# Editing a nanobody against a moth lipid-recognition protein

The starting design is a 125-residue nanobody that rests against a largely hydrophobic patch of its target, an MD-2-related lipid-recognition domain-containing protein from Arctia plantaginis.

Target sequence: MLRLVLLLAVFSLVKAQTTNVEQCVIHQGALPVNTYVEGCLNPPCFVEPGGDAVLHLIFNAPHLITSMETLVTVEVPGLGVLQFPLEEYAVTCNFLTNSYCPILPGEVLQYSLRLNIPAIISSITVMIEFYVVDEHKNTVMCLRVPVTVP

Starting nanobody: QVQLVETGGGLVQTGGSLRLSCKASGRTSWIFSIGWFRQAPGKERDFVAKINWADGDTTYADSVKGRFTISRDNASNMVYLLMNNLKPEDTAVYYCAAIDFFLVLLSGLEPYDYWGQGTQVTVSS

Here is the predicted structure of the unmutated complex.
Amino acid sequence: MLRLVLLLAVFSLVKAQTTNVEQCVIHQGALPVNTYVEGCLNPPCFVEPGGDAVLHLIFNAPHLITSMETLVTVEVPGLGVLQFPLEEYAVTCNFLTNSYCPILPGEVLQYSLRLNIPAIISSITVMIEFYVVDEHKNTVMCLRVPVTVP
Amino acid sequence: QVQLVETGGGLVQTGGSLRLSCKASGRTSWIFSIGWFRQAPGKERDFVAKINWADGDTTYADSVKGRFTISRDNASNMVYLLMNNLKPEDTAVYYCAAIDFFLVLLSGLEPYDYWGQGTQVTVSS
């Protein structure tokens, strides 16, 4: 009974949530194995002004990787394409939750990132391409998702 | 909350060179770009050059292309303007300015909201 209850509790805790993200069109790269933007199953994903955008990824390492960089492209209707300045958040290895660099070929990586959205941002919808490159600038993964700040 | 301080101005002869420096301090996260502007006496403030913080992409006014080079050092929060082959018409107060990424998103424009006090460049004949 206790082992069955623990199994059901663990199954409930690890029940994957998945955001229905798109294949990238600006950049190239395979989708992550799983993408979950907290509070978002079917995009557009809503983030409150002043709130946090929280992203969880599962993706594969196709080869030995010594370092990775996270890059964000923001496509804005009427304005075009902008690069988001992630700064220290661009160091992908610092946001892995199940491993650390260097990464062995075939590792399954779990990644989490929390970004605060300034309260002055509201009433906007953008297309986000969120991607990771290795030390040779080869794309490891790419996802595309619309985000709305109401 | 971004503070910008220009240095490196001065007097130089026609054909000479100067390097201006702009140090950004305070809350420098989320800077979209830093630009240089100049204002000659009795004239409007003119765009000179800008550099995007995330990818280093640069843009120049036509009047300075090939003579001026903008560059950055993110480790020191410094932006430089190397000015070569200076002409008397380059005489002006030079300002560095910054814009936040989210202000670009909100406005759809590049309204530079943070300005330095300026540094004088004088090009003599």

Every structure and outcome here is computed, and none has been measured. Numbering runs sequentially along each chain, with no antibody scheme.

The binder's CDR1 sets Trp30 against target Phe84, Pro85, Leu86 and Tyr89, and Phe32 against target Leu82. In CDR2, Trp53 hydrogen-bonds to target Glu87, while Ala54 and Asp55 meet target Gln83. CDR3 contributes Phe101, Phe102, Leu105 and Leu106, spread from target Val74 and Phe84 to Ile121 and Ile124. Each trial edits the incumbent, the best design so far.

## p.Leu105Phe + p.Gly108Asp

How do these CDR3 edits change binding? They are predicted to erode it sharply. Leu105 originally touches target Ile124, and Gly108 grazes target Leu79. With a ring and a charge added near these oily residues, the binder cannot be placed reliably.

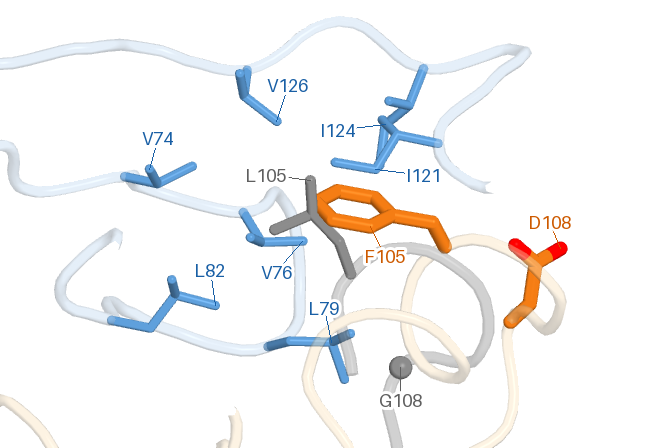
p.Leu105Phe + p.Gly108Asp near target Leu79 and Ile124, with old side chains gray, new ones orange and target residues blue. The close-ups each come from a single predicted structure, whose polar contacts are dashed; the text follows the consensus of the predictions, so the two can differ.

## p.Trp53Gly + p.Gly108Phe

What happens when the binder carries this pair? Predicted binding probably deteriorates badly. The tryptophan that bonds to target Glu87 is gone, and a ring replaces the glycine beside target Leu79. No dependable pose emerges, and either edit could be responsible.

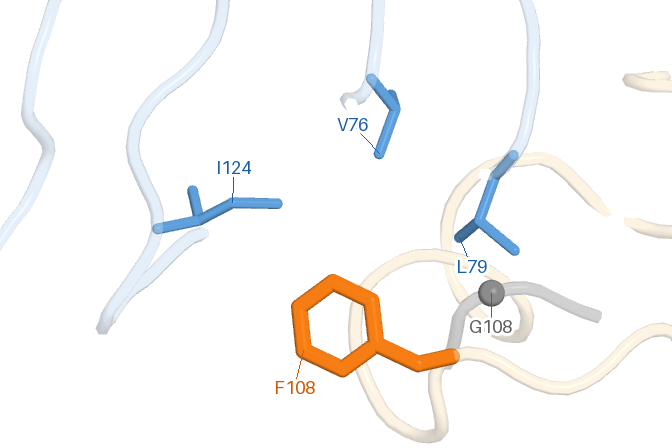
p.Gly108Phe near target Val76, Leu79 and Ile124.

## p.Gly108Tyr

What is the outcome of tyrosine alone? Severely impaired binding, as modelled. Glycine's light touch on target Leu79 gives way to an uncertain pose, suggesting that this version of CDR3 accommodates a large side chain poorly here.

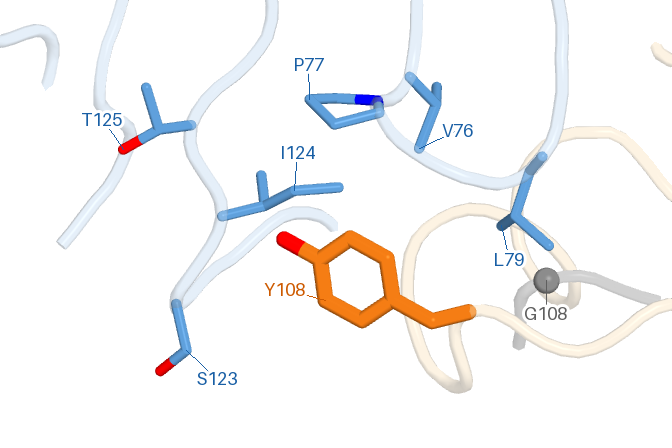
p.Gly108Tyr near target Val76, Pro77, Leu79 and Ile124.

## p.Phe102Leu

How does a smaller hydrophobe here affect binding? It is expected to weaken it greatly. Phe102 lies against target Phe84, Pro118 and Ile121. Leucine yields no trustworthy pose to explain the loss, so the starting design remains the incumbent.

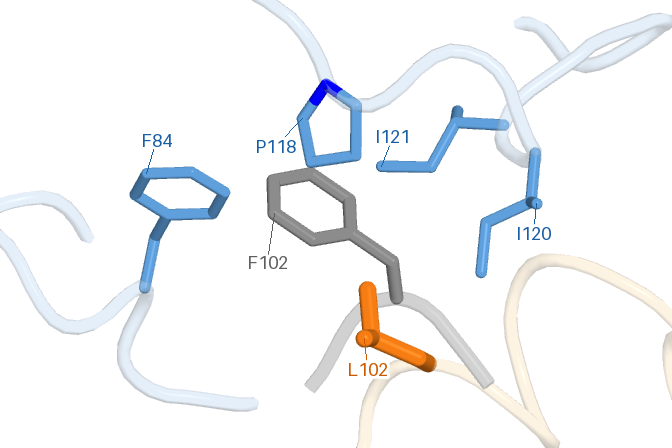
p.Phe102Leu near target Phe84, Pro118, Ile120 and Ile121.

## p.Phe101Gly + p.Phe102Leu

What happens when both CDR3 phenylalanines go? Predicted binding probably improves a great deal, and both edits carry forward. Phe101 covered target Val74, Leu82, Phe84 and Pro85, whereas glycine only brushes Leu82. Leu102 trades target Phe84 for Ile120, keeping Pro118 and Ile121.

The pose shifts. Binder Ser29 reaches target Pro85, Phe32 reaches Leu79, and Trp30 exchanges Leu86 and Tyr89 for Leu82. Because leucine alone fared poorly, glycine makes the difference in this background, perhaps by letting the loops settle differently.

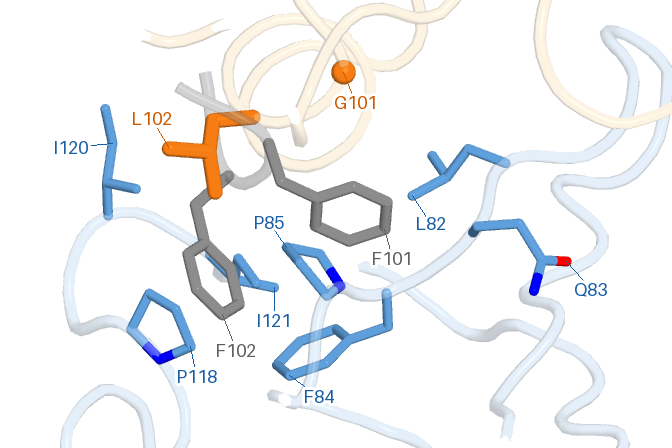
p.Phe101Gly + p.Phe102Leu near target Leu82, Phe84, Pro118 and Ile121.

## p.Asn52Thr + p.Leu102Glu

Where does this pair leave binding? Heavily impaired, by prediction. In CDR2, threonine loses Asn52's hydrogen bond to the backbone of target Val81. Glu102 keeps target Ile120 but drops Pro118 and Ile121, plausibly because a charge suits that nonpolar surface poorly.

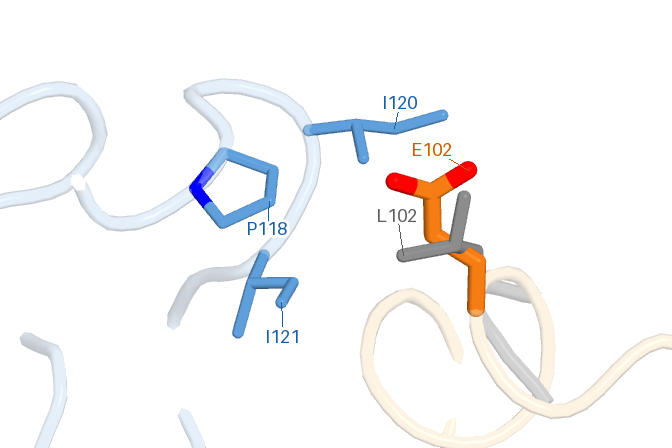
p.Leu102Glu near target Pro118, Ile120 and Ile121.

## p.Phe32Tyr + p.Gly108Tyr

How do two tyrosines change binding? They boost predicted binding, and both join the incumbent. Tyr32 gives up target Leu79 but keeps Gly80, Val81 and Leu82, adding a hydrogen bond to the Gly80 backbone. Tyr108 reaches target Ile124, although binder Leu102, Val104 and Leu105 each lose some contact. The tyrosine at 108 that hurt the starting design is now acceptable, possibly thanks to the shifted pose.

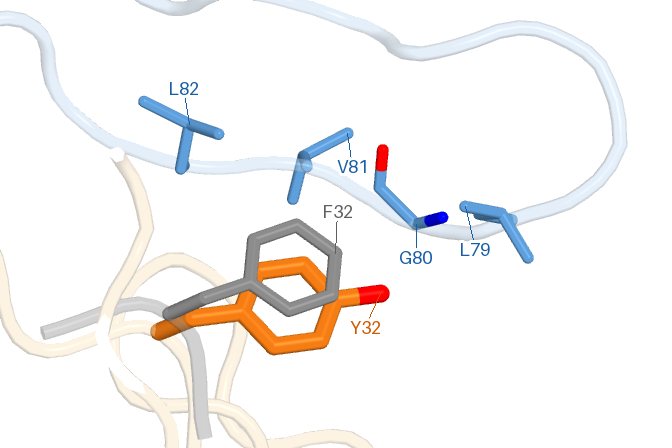
p.Phe32Tyr near target Leu79, Gly80, Val81 and Leu82.

## p.Trp30Phe + p.Leu102Ile

What happens with these conservative swaps? Modelled binding probably falls steeply. Phe30 keeps target Phe84 and Pro85 but misses Leu82, and Ile102 only skims target Ile120 and Ile121, where leucine sat snugly. Shape seems to matter as well as hydrophobicity.

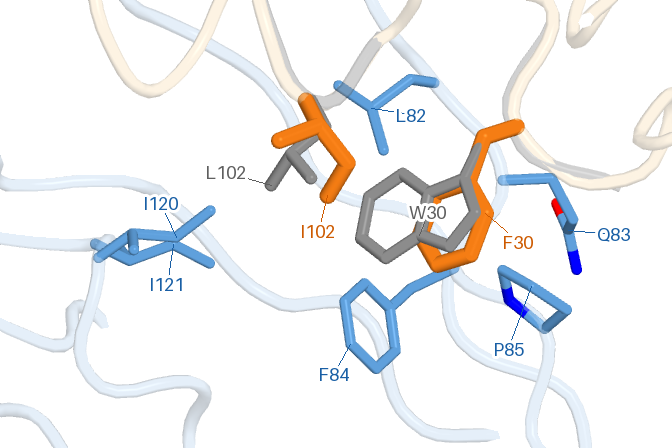
p.Trp30Phe + p.Leu102Ile near target Leu82, Phe84, Ile120 and Ile121.

## p.Trp30Ile + p.Leu102Phe

What comes of this pairing? Much poorer predicted binding. Ile30 makes no lasting contact, while Phe102 leaves target Ile120 and Ile121 for Phe84 and Pro85, which Trp30 used to cover. The relocated ring apparently cannot make up for what is lost.

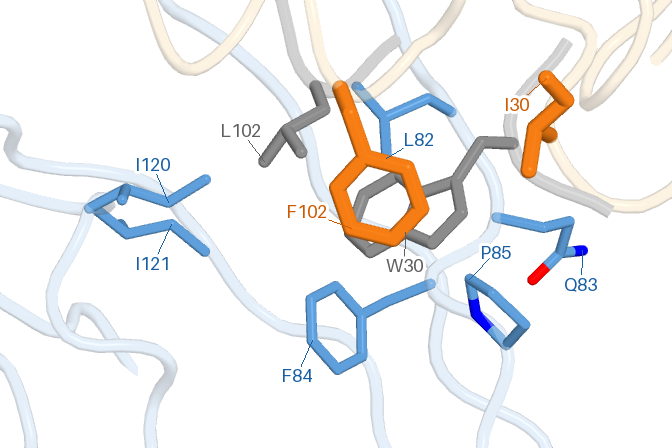
p.Trp30Ile + p.Leu102Phe near target Phe84, Pro85, Ile120 and Ile121.

## p.Gly101Gln + p.Leu105Met

How do these flexible side chains affect binding? They are predicted to erode it severely. Gly101 sat lightly by target Leu82, and Leu105 touched Leu82 and Ile124. Crowding at 101 is one possible cause, but the new pose is too uncertain to tell.

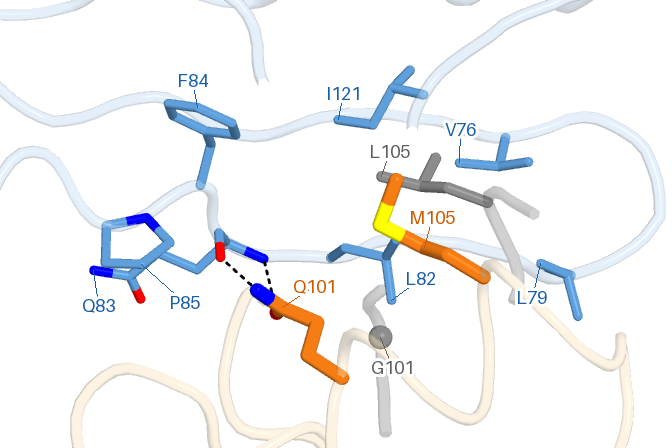
p.Gly101Gln + p.Leu105Met near target Leu82, Phe84 and Ile121.

## p.Tyr32Phe + p.Gly101Phe

What happens when these phenylalanines return? Computed binding probably deteriorates sharply. The hydroxyl that bonds to target Gly80 disappears, bulk returns beside target Leu82, and no reliable pose is found. The two effects cannot be separated.

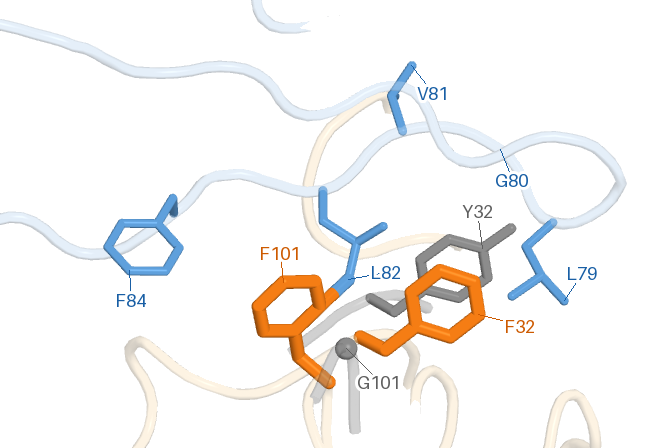
p.Tyr32Phe + p.Gly101Phe near target Gly80, Leu82 and Phe84.

## p.Leu106Ala

What is the outcome of trimming this CDR3 leucine? Improved predicted binding, so the edit is kept. Alanine still touches target Ile120, while binder Leu102 regains target Pro118 and Leu105 regains Ile121. The smaller side chain may let its neighbours approach more closely.

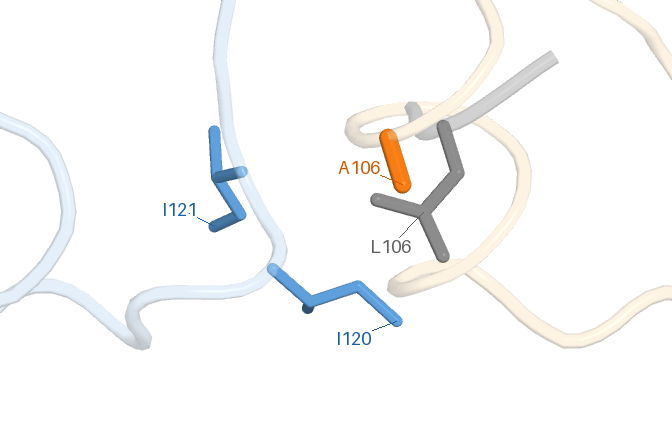
p.Leu106Ala near target Ile120 and Ile121.

## p.Leu102Phe + p.Leu103Gly

How does this CDR3 pair change binding? It lowers predicted binding. Phe102 keeps target Pro118 but exchanges Ile121 for Ile120, and Gly103 loses leucine's faint touch on Ile120. Binder Val104 and Leu105 gain contacts, yet Trp30 slips off target Leu82.

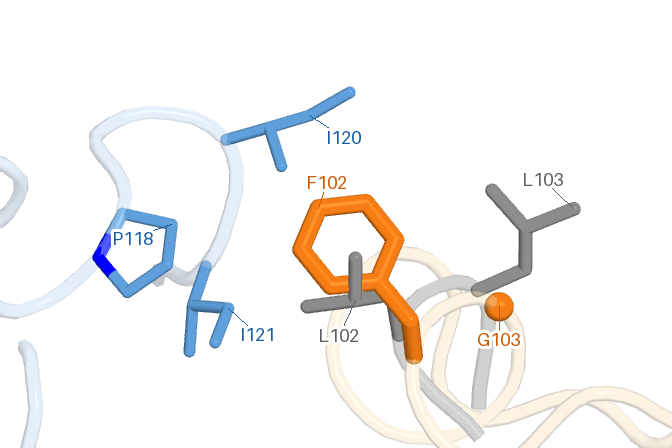
p.Leu102Phe + p.Leu103Gly near target Pro118, Ile120 and Ile121.

## p.Ser29Arg + p.Leu105Phe

What happens when the binder carries these larger residues? Predicted binding probably drops a long way. Arg29 meets target Pro85, as serine did. Phe105 adds target Val74 and Ile124 to Leu82 and Ile121, but Trp30 loses target Leu82, and Tyr108 loses target Leu79 and the incumbent's hydrogen bond to the Pro77 backbone. The local gain may come at its neighbours' expense.

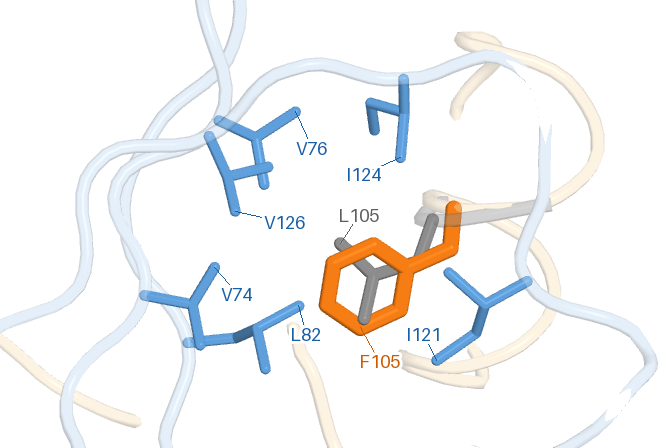
p.Leu105Phe near target Val74, Leu82, Ile121 and Ile124.

## p.Leu109Arg

Where does this added charge leave binding? Essentially unchanged in the prediction, so the incumbent stands. Both side chains merely graze target Leu79, which suggests that this CDR3 position lies at the fringe of the interface.

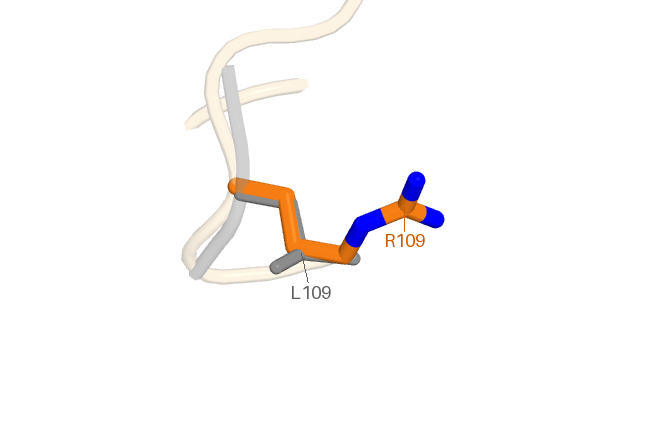
p.Leu109Arg, with no target residue close enough to be drawn.

## p.Trp30Tyr + p.Tyr108Gly

How do these edits affect binding? They are expected to erode it. Tyr30 holds target Phe84 and Pro85 but misses Leu82. Tyr108 lay against target Val76, Pro77, Leu79 and Ile124 and bonded to the Pro77 backbone, whereas glycine just brushes Leu79.

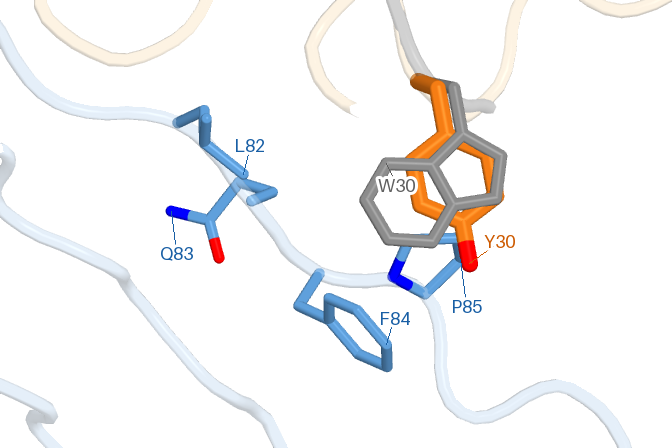
p.Trp30Tyr near target Leu82, Phe84 and Pro85.

## p.Tyr108Pro

What happens with proline here? Modelled binding probably deteriorates. Proline only skims target Val76 and Leu79 and cannot donate the hydrogen bond to Pro77. Binder Trp30 also loses target Leu82. This single edit supports a real role for the tyrosine in the current pose.

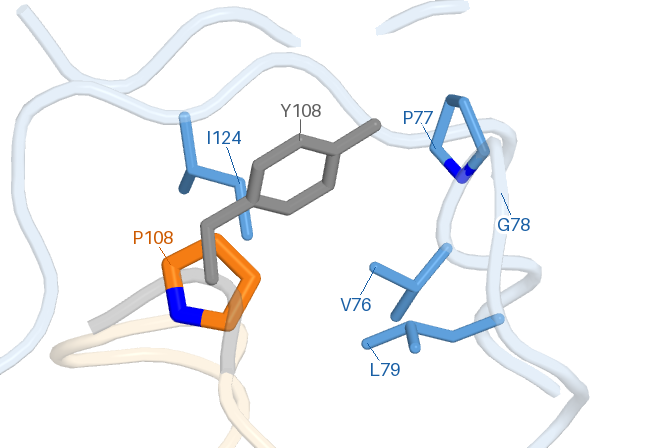
p.Tyr108Pro near target Val76, Pro77, Leu79 and Ile124.

## p.Tyr32His + p.Asn52Asp

What comes of these polar swaps? Greatly impaired binding, as computed. His32 bonds to the backbone of target Leu79 instead of Gly80 and rests against Leu82 alone. Asp52 loses the bond to target Val81, plausibly because aspartate lacks asparagine's side-chain donor. Binder Trp30 and Tyr108 shed contacts too.

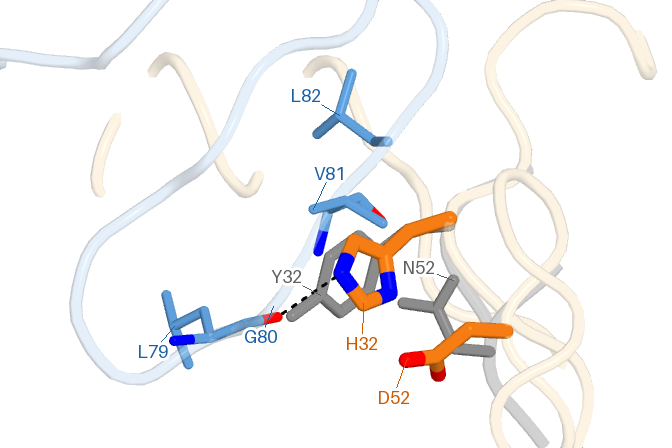
p.Tyr32His + p.Asn52Asp near target Leu79, Gly80, Val81 and Leu82.

## The best design and what the target wants

The best design carries p.Phe32Tyr + p.Phe101Gly + p.Phe102Leu + p.Leu106Ala + p.Gly108Tyr. Its predicted binding is far better than the start's, with a confidently modelled interface.

Final nanobody: QVQLVETGGGLVQTGGSLRLSCKASGRTSWIYSIGWFRQAPGKERDFVAKINWADGDTTYADSVKGRFTISRDNASNMVYLLMNNLKPEDTAVYYCAAIDGLLVLASYLEPYDYWGQGTQVTVSS

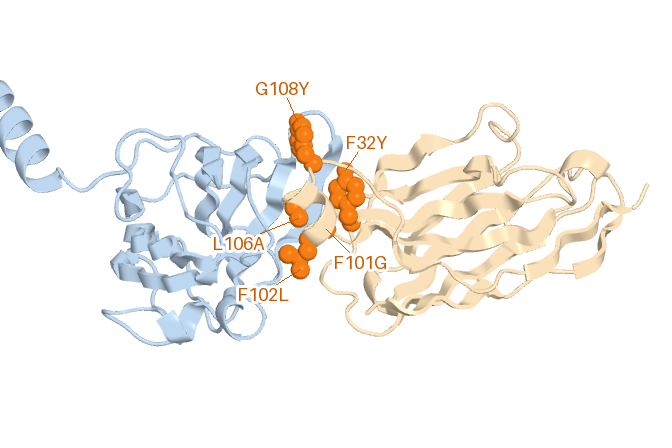
The final complex, with the target pale blue, the binder pale orange and side chains that differ from the start as orange spheres.

The predictions favor hydrophobic cover combined with hydrogen bonds to the target's backbone. Binder Trp30 spans target Leu82, Phe84 and Pro85, a reach that none of its smaller replacements matches. Binder Tyr32, Asn52 and Tyr108 bond to target Gly80, Val81 and Pro77 respectively, and both tyrosines also cover nonpolar surface.

In CDR3, they favor leucines at 102 and 105 against target Pro118, Ile121 and Leu82, with glycine at 101 and alanine at 106 apparently making room. Position 109 tolerates a charge.

They argue against bulk at 101 or 105, a charge or different shape at 102, and losing the backbone bonds, though most of that evidence comes from paired edits. Context matters too: Leu102 and Tyr108 each harm the starting design's predicted binding, and are favored only in designs that have glycine at 101.